Q: A histidine lies between a proline and a pair of methionines on one helix of the target, the GmrSD restriction endonucleases N-terminal domain-containing protein from Gammaproteobacteria. How does the minibinder meet it?

Target sequence: MMEQKTTVKHKPNDSILALNTPKKPLKLETTSYDYTVDGVINLIEEGQIDLEILPTQVLWNVEKASVLIESFLMNFPIPPLYCSENEQGKWSIIDGIQRLSALFNFYRNTHPLKGLTILSEFENKKFNELPPQAKRLIHYSIIRIILIKNNHPDILHNVMMRLKSQK

Starting minibinder: HLTLDERLTAAFRASLRVYKQKLPGASQDEIIKWYIRRFNIVMAIAANYDVDDLSDDEIWALLEKQ

Folding the sequences together gives this model.
């Protein structure tokens, strides 16, 4: 009945994540989406995802950003992005902003790959200089987005605390 | 004898209180966006301070650091 995709959306949000600290329980509502890299870039360009531009001093350097791109090329697992949806239906990034910034900047040809440890044949190449097969591997890579609704600071704090413990 | 998680939660609550005092008209969306941006600073406050020993002005000054 429900097996229409190779990736099943995470459904439904049946549990309240440890939110007993407020005076009344807050229900956490989450939805999972699987997007291609292209799809996520389009969400940013259309303003659906608010990708705040980080100062250069805070951004990953080019070498660390390049390791992420190498991970896409090698089909290594990439952690999901976590976003918060506001009442207007726009998304802010709770976790993964450095990963998404690295991907977006490379996709826009802002820097070449530097310091690759495995795929040295792509050293010094910008996105548009990659072979077509490599572009397609990045293009169609899947990024899972976990969307958190019911924007409450206490819920967000608990989610961010739990995400911190995984690092 | 607070755990790190308890110190983080105390720093979160103190930081939120001070933010609301400084920006009393902030919407829930503005508070959420602010906290997302400041989470790393709140973690640093928890790591380096007992927030009960800080004044509101000291907390605000720490929150304004980049």
């Amino acid at each position: 009945m429900m097996e229409q995709k190779t990736t099943v959306k995470h459904k439904p949000n049946d549990s309240i994540l440890a939110l007993n600290t407020p005076k009344k329980p807050l229900k956490l509502e989450t939805t999972s989406y699987d997007y291609t890299v292209d799809g996520v870039i389009n969400l940013i360009e259309e303003g659906q995802i608010d990708l705040e531009i980080l100062p250069t001093q805070v951004l990953w350097n080019v070498e660390k950003a390049s390791v992420l791109i190498e991970s896409f090329l090698m089909n290594f697992p990439i952690p999901p992005l976590y976003c918060s949806e506001n009442e207007q239906g726009k998304w802010s990034i709770i976790d993964g902003i450095q990963r998404l910034s690295a991907l977006f900047n490379f996709y826009r040809n802002t820097h070449p790959l530097k310091g690759l440890t495995i795929l040295s044949e792509f050293e010094n190449k910008k996105f548009n200089e990659l072979p077509p097969q490599a572009k397609r591997l990045i293009h169609y890579s899947i990024i899972r987005i976990i969307l958190i609704k019911n924007n409450h600071p206490d819920i967000l704090h608990n989610v961010m605390m739990r995400l911190k413990s995984q690092k | 004898h607070l755990t790190l998680d308890e110190r983080l939660t105390a720093a979160f609550r103190a930081s939120l209180r001070v933010y609301k005092q400084k920006l009393p008209g902030a919407s829930q969306d503005e508070i959420i966006k602010w906290y997302i941006r400041r989470f790393n600073i709140v973690m640093a406050i928890a790591a380096n301070y007992d927030v009960d020993d800080l004044s509101d002005d000291e907390i605000w000054a720490l929150l304004e650091k980049q």

A: Binder Tyr35 hydrogen-bonds to that histidine, His157. It sits on the binder's second helix, which supplies most of the interface, supported by the first. Every structure and outcome here is a prediction, and none rests on measurement.

Q: What do Y35R and F39I do together?

A: Computed binding goes down sharply. These second-helix rings both rest against target Met160, and the mutant has no reliable pose. Losing aromatic packing and the tyrosine's hydrogen bond is a plausible cause, though the mutations cannot be separated.

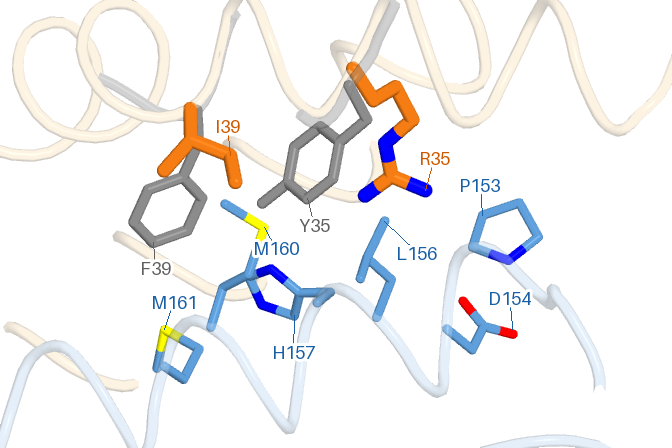
Y35R and F39I near target His157 and Met160, with old side chains gray, new ones orange and target residues blue. These views use one predicted model apiece and draw its polar contacts as dashes; the discussion ignores those that don't recur across predictions.

Q: And F12L with I32L?

A: This mutant underperforms the start in silico. Phe12, on the binder's first helix, covers target Pro153, Asp154 and His157, while binder Ile32 meets target Asn151, His152, Pro153 and Leu156. Leucine keeps both positions hydrophobic, so shape may matter, but no dependable pose emerges.

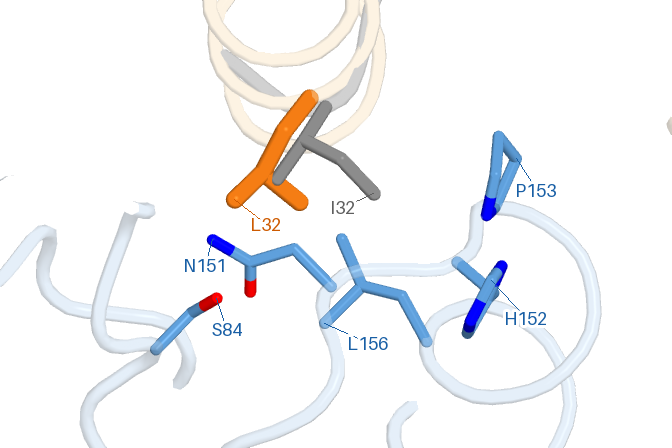
I32L near target Asn151, His152, Pro153 and Leu156.

Q: What about L8V?

A: Computed binding goes up greatly, making this the best design so far. On the first helix, valine touches target Met161 as leucine does, but the binder shifts. Its Phe39 and Met43 gain Met161 and its Arg38 reaches target Leu54, while its Asp5 leaves Met161 and its Tyr35 leaves target Met160. The shorter side chain may let the second helix settle better.

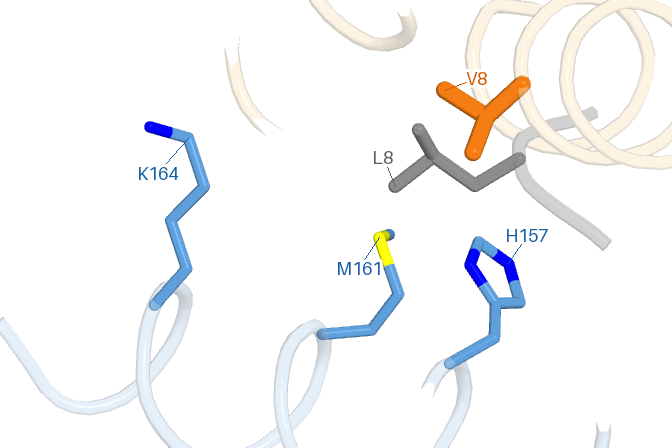
L8V beside target His157, Met161 and Lys164.

Q: With Val8 carried forward, what do Y35L and M43Y do?

A: They are expected to hurt badly. Leucine cannot make binder Tyr35's hydrogen bond to target His157, and a rigid ring replaces the flexible methionine lying against target Met161 and Lys164. Either could be responsible, and the mutant cannot be placed with confidence.

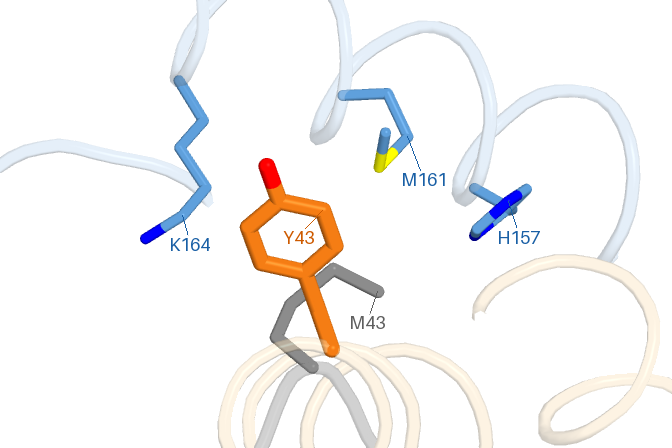
M43Y near target His157, Met161 and Lys164.

Q: How about I32S with Y35Q?

A: Computed binding drops steeply. The binder takes a different pose, where Ser32 only grazes target Pro153 and Asp154, and Gln35 hardly reaches target His157. The isoleucine's packing and the tyrosine's hydrogen bond vanish together, so neither mutation can take the blame alone.

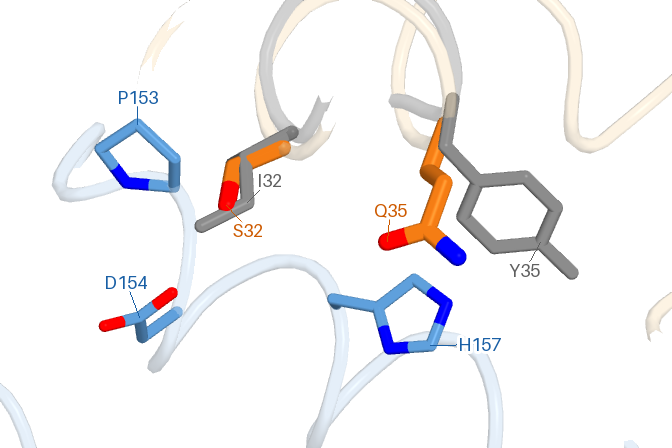
I32S and Y35Q with target Pro153, Asp154 and His157.

Q: And I32S with R37K?

A: This mutant outperforms the L8V design in silico and becomes the best design so far. In a shifted pose, Ser32 trades broad packing for a hydrogen bond to the backbone of target Asn151. Lys37 forms a salt bridge with target Glu52, where arginine only packs in the L8V design. These polar links may outweigh binder Arg38's lost contact with target Leu54.

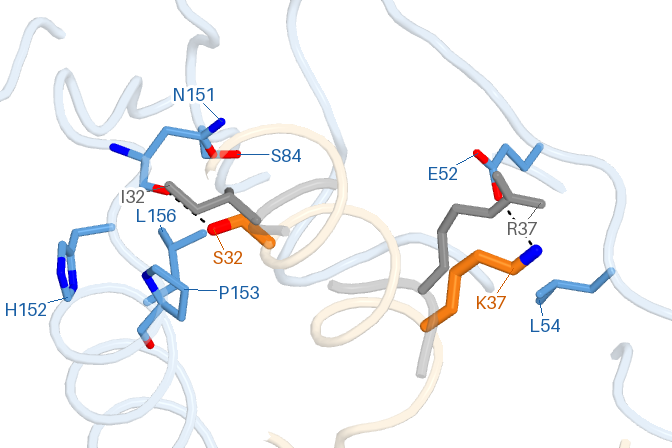
I32S and R37K with target Glu52, Leu54 and Asn151.

Q: From there, what does K37E do?

A: Computed binding stays about level, so Lys37 remains. Glutamate still lies against target Glu52, but like charges replace the salt bridge. That bridge apparently contributes little.

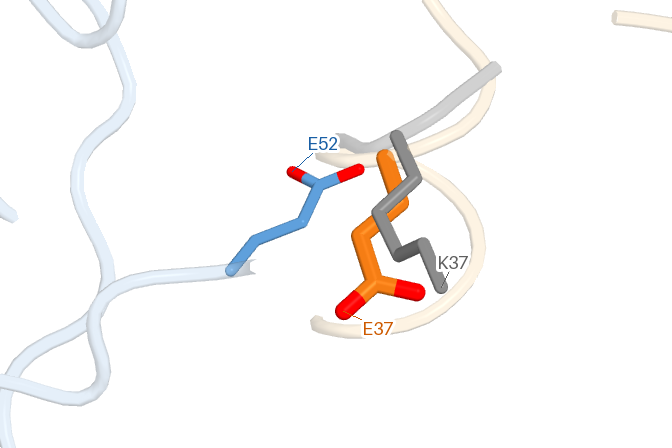
K37E beside target Glu52.

Q: What about R13K with D29Y?

A: The pair underperforms heavily in silico. Binder Arg13 merely brushes target Asp154, and lysine finds no lasting contact. Asp29, early in the binder's second helix, hydrogen-bonds to target Asn151 and the backbone of target Glu87. Tyrosine touches both without bonding, and binder Met43 loses target Lys164. The missing bonds are a likely cause, though this pair cannot establish it.

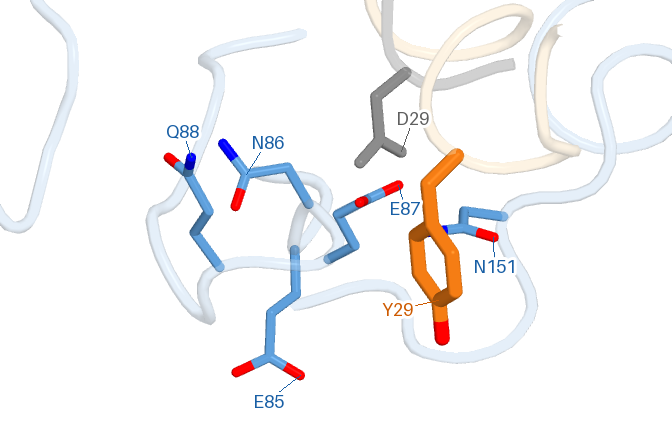
D29Y among target Asn86, Glu87 and Asn151.

Q: And L23N with K33E?

A: They are expected to help, and both join the best design so far. Binder position 23, in a loop, has no stable target contact either way. Position 33 exchanges a salt bridge with target Asp50 for a hydrogen bond to target Asn86, while binder Lys37 moves its bridge from target Glu52 to Asp50. The gain could come from that rearrangement or from the loop.

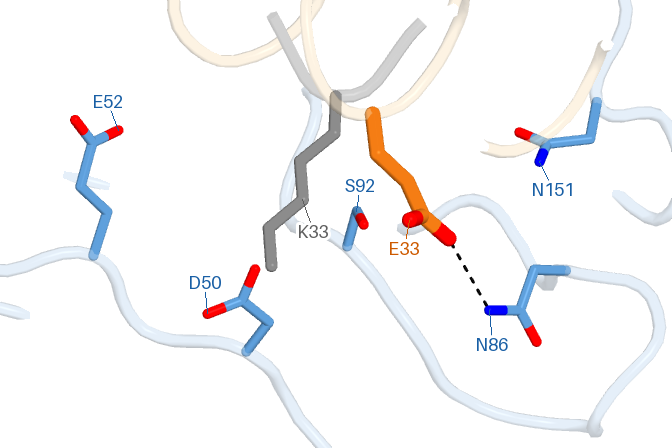
K33E with target Asp50, Glu52 and Asn86.

Q: On that background, how do S32L and I36H fare?

A: Computed binding falls a long way, with no trustworthy pose. Leucine lacks the hydroxyl that serine offers target Asn151. Binder Ile36 nestles among target Ile94, Leu156 and Met160, a hydrophobic patch that probably suits a polar histidine poorly.

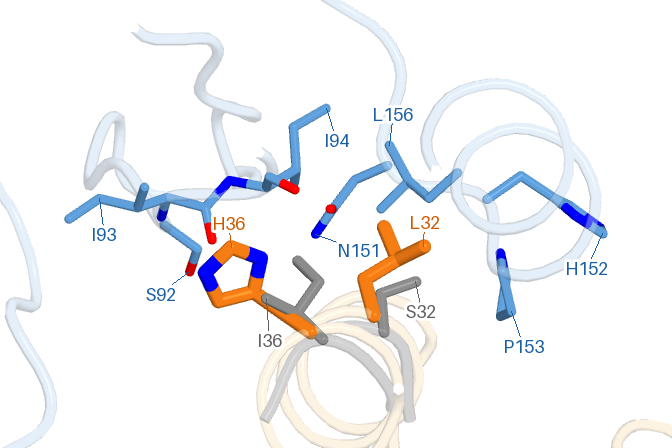
S32L and I36H near target Ile94, Asn151 and Leu156.

Q: What does F12Q do?

A: It is expected to hurt greatly. Glutamine hydrogen-bonds to target Asp154 and still touches target His157, but both it and binder Gln28 lose target Pro153. A new hydrogen bond seemingly cannot replace the ring's broad nonpolar surface.

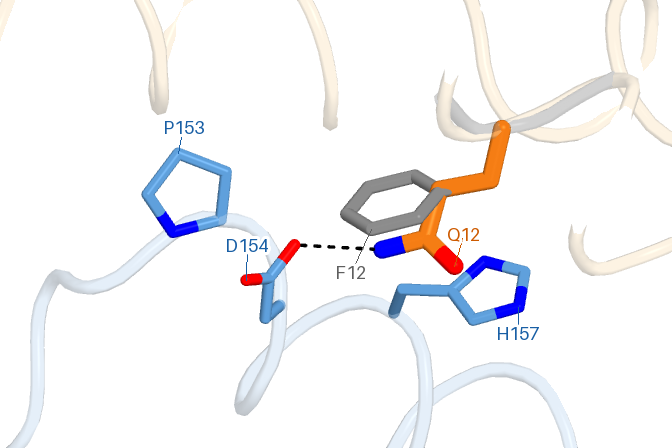
F12Q with target Pro153, Asp154 and His157.

Q: How about E33D with I36V?

A: Computed binding is essentially unchanged, and neither mutation is kept. The shorter Asp33 loses the hydrogen bond to target Asn86, while Val36 holds target Ile94 and Met160 but lets go of Leu156. That bond looks dispensable, and a smaller branched hydrophobe seems adequate.

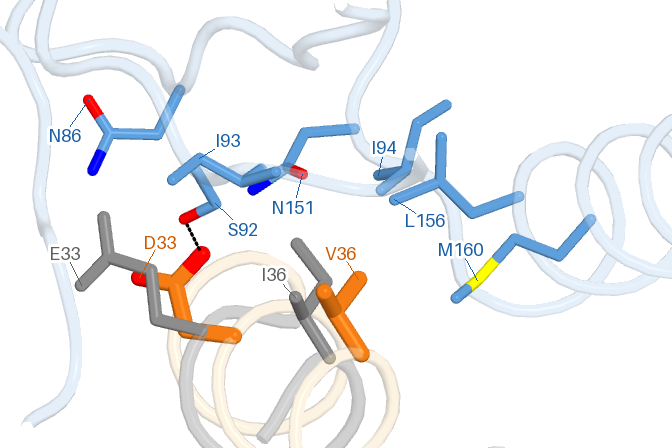
E33D and I36V with target Asn86, Ile94, Leu156 and Met160.

Q: What happens with D29M?

A: The mutant underperforms by a wide margin in silico. Methionine lies against target Asn86 and Glu87 without aspartate's hydrogen bonds, and binder Phe12 slips off target Pro153. A new bond from binder Ser27 to Glu87 apparently does not compensate.

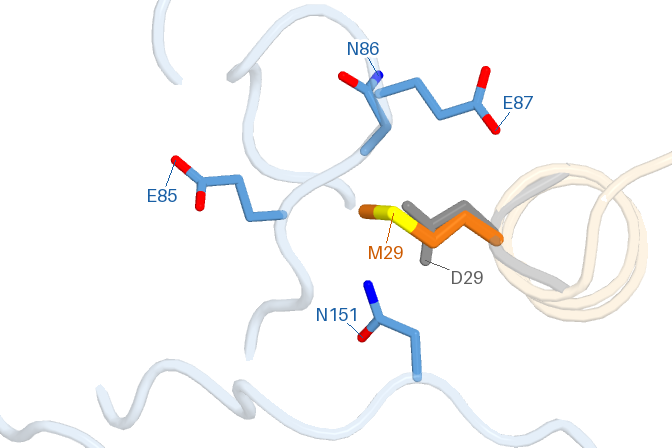
D29M near target Asn86, Glu87 and Asn151.

Q: And D29H?

A: Computed binding goes down. Histidine touches target Glu87 and Asn151 but bonds to neither, and binder Glu33 switches its hydrogen bond from target Asn86 to Ser92. Aspartate's bonds seem worth the cost of sitting near the negative Glu87.

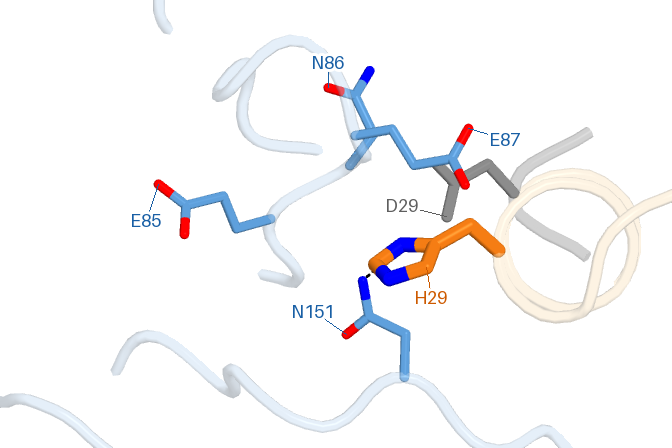
D29H beside target Asn86, Glu87 and Asn151.

Q: What about S32N with E33D?

A: Together they are expected to hurt severely. Asn32 keeps the backbone bond to target Asn151 and reaches target Leu156, while Asp33 loses target Asn86 and sits near the like-charged Asp50. Binder Asp29 loses its bond to Asn151, and binder Gln28 leaves target His152. Since E33D is tolerated alongside I36V, the larger residue at 32, or the combination, may be unsettling its neighbours.

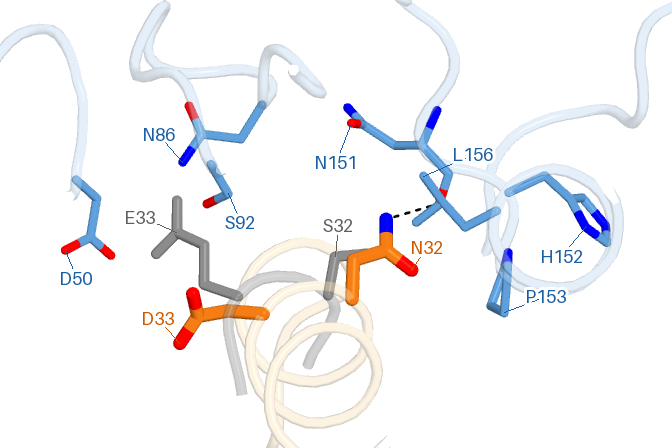
S32N and E33D with target Asp50, Asn86, Asn151 and Leu156.

Q: What does S32I do alone?

A: It underperforms in silico. Isoleucine regains its packing on target His152, Pro153 and Leu156 but gives up the backbone bond to target Asn151. Binder Gln28 loses Asn151 and His152, and binder Asp29 loses its bond to Asn151. This favors serine here, perhaps because it leaves its neighbours room to engage the target loop.

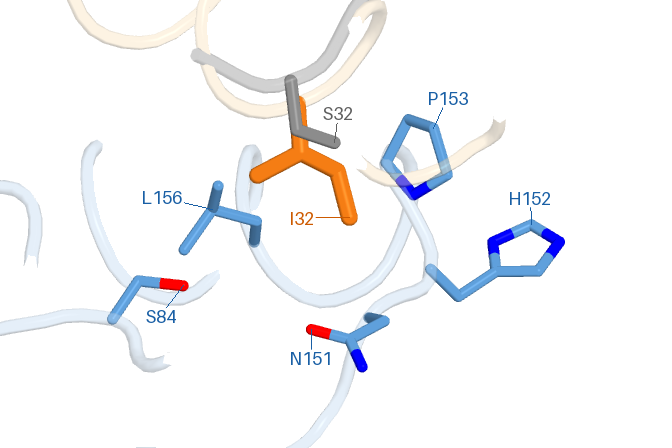
S32I against target Asn151, His152, Pro153 and Leu156.

Q: And F12D?

A: Computed binding goes far down, leaving no convincing pose. Aspartate removes the ring that covers target Pro153 and His157, and would probably bring a negative charge close to target Asp154.

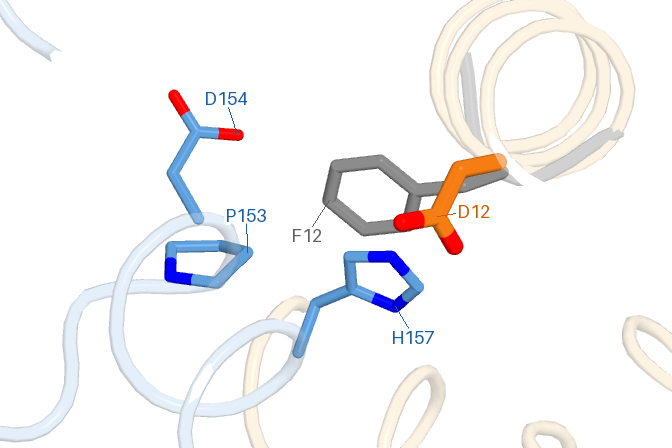
F12D near target Pro153, Asp154 and His157.

Q: Which design is best overall?

A: The one carrying L8V, L23N, I32S, K33E and R37K, which far outperforms the start in silico and has a confidently predicted interface.

Its sequence: HLTLDERVTAAFRASLRVYKQKNPGASQDEISEWYIKRFNIVMAIAANYDVDDLSDDEIWALLEKQ

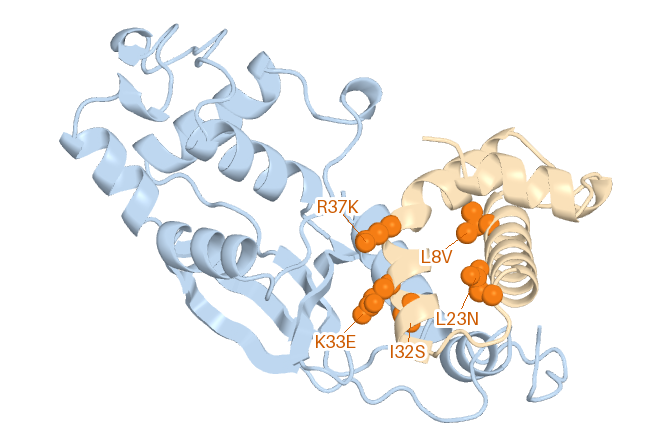
The whole final complex, with the target pale blue, the binder pale orange and side chains that differ from the start as orange spheres.

Q: So what does this target want from a binder?

A: The predictions favor hydrophobic cover along the target helix from Pro153 to Lys164. That means a compact valine at binder position 8, phenylalanine at 12 and, judging from paired mutations only, Tyr35, Phe39, Met43 and a branched hydrophobe at 36. Facing the target loops, they favor short hydrogen-bonding side chains: Asp29 for target Glu87 and Asn151, and Ser32 for the Asn151 backbone. Charge at binder positions 33 and 37 appears more negotiable.

They argue against polar or smaller replacements for binder Phe12, bulkier residues at 29 or 32 and, less certainly, histidine at 36 or giving up the tyrosine that bonds to target His157.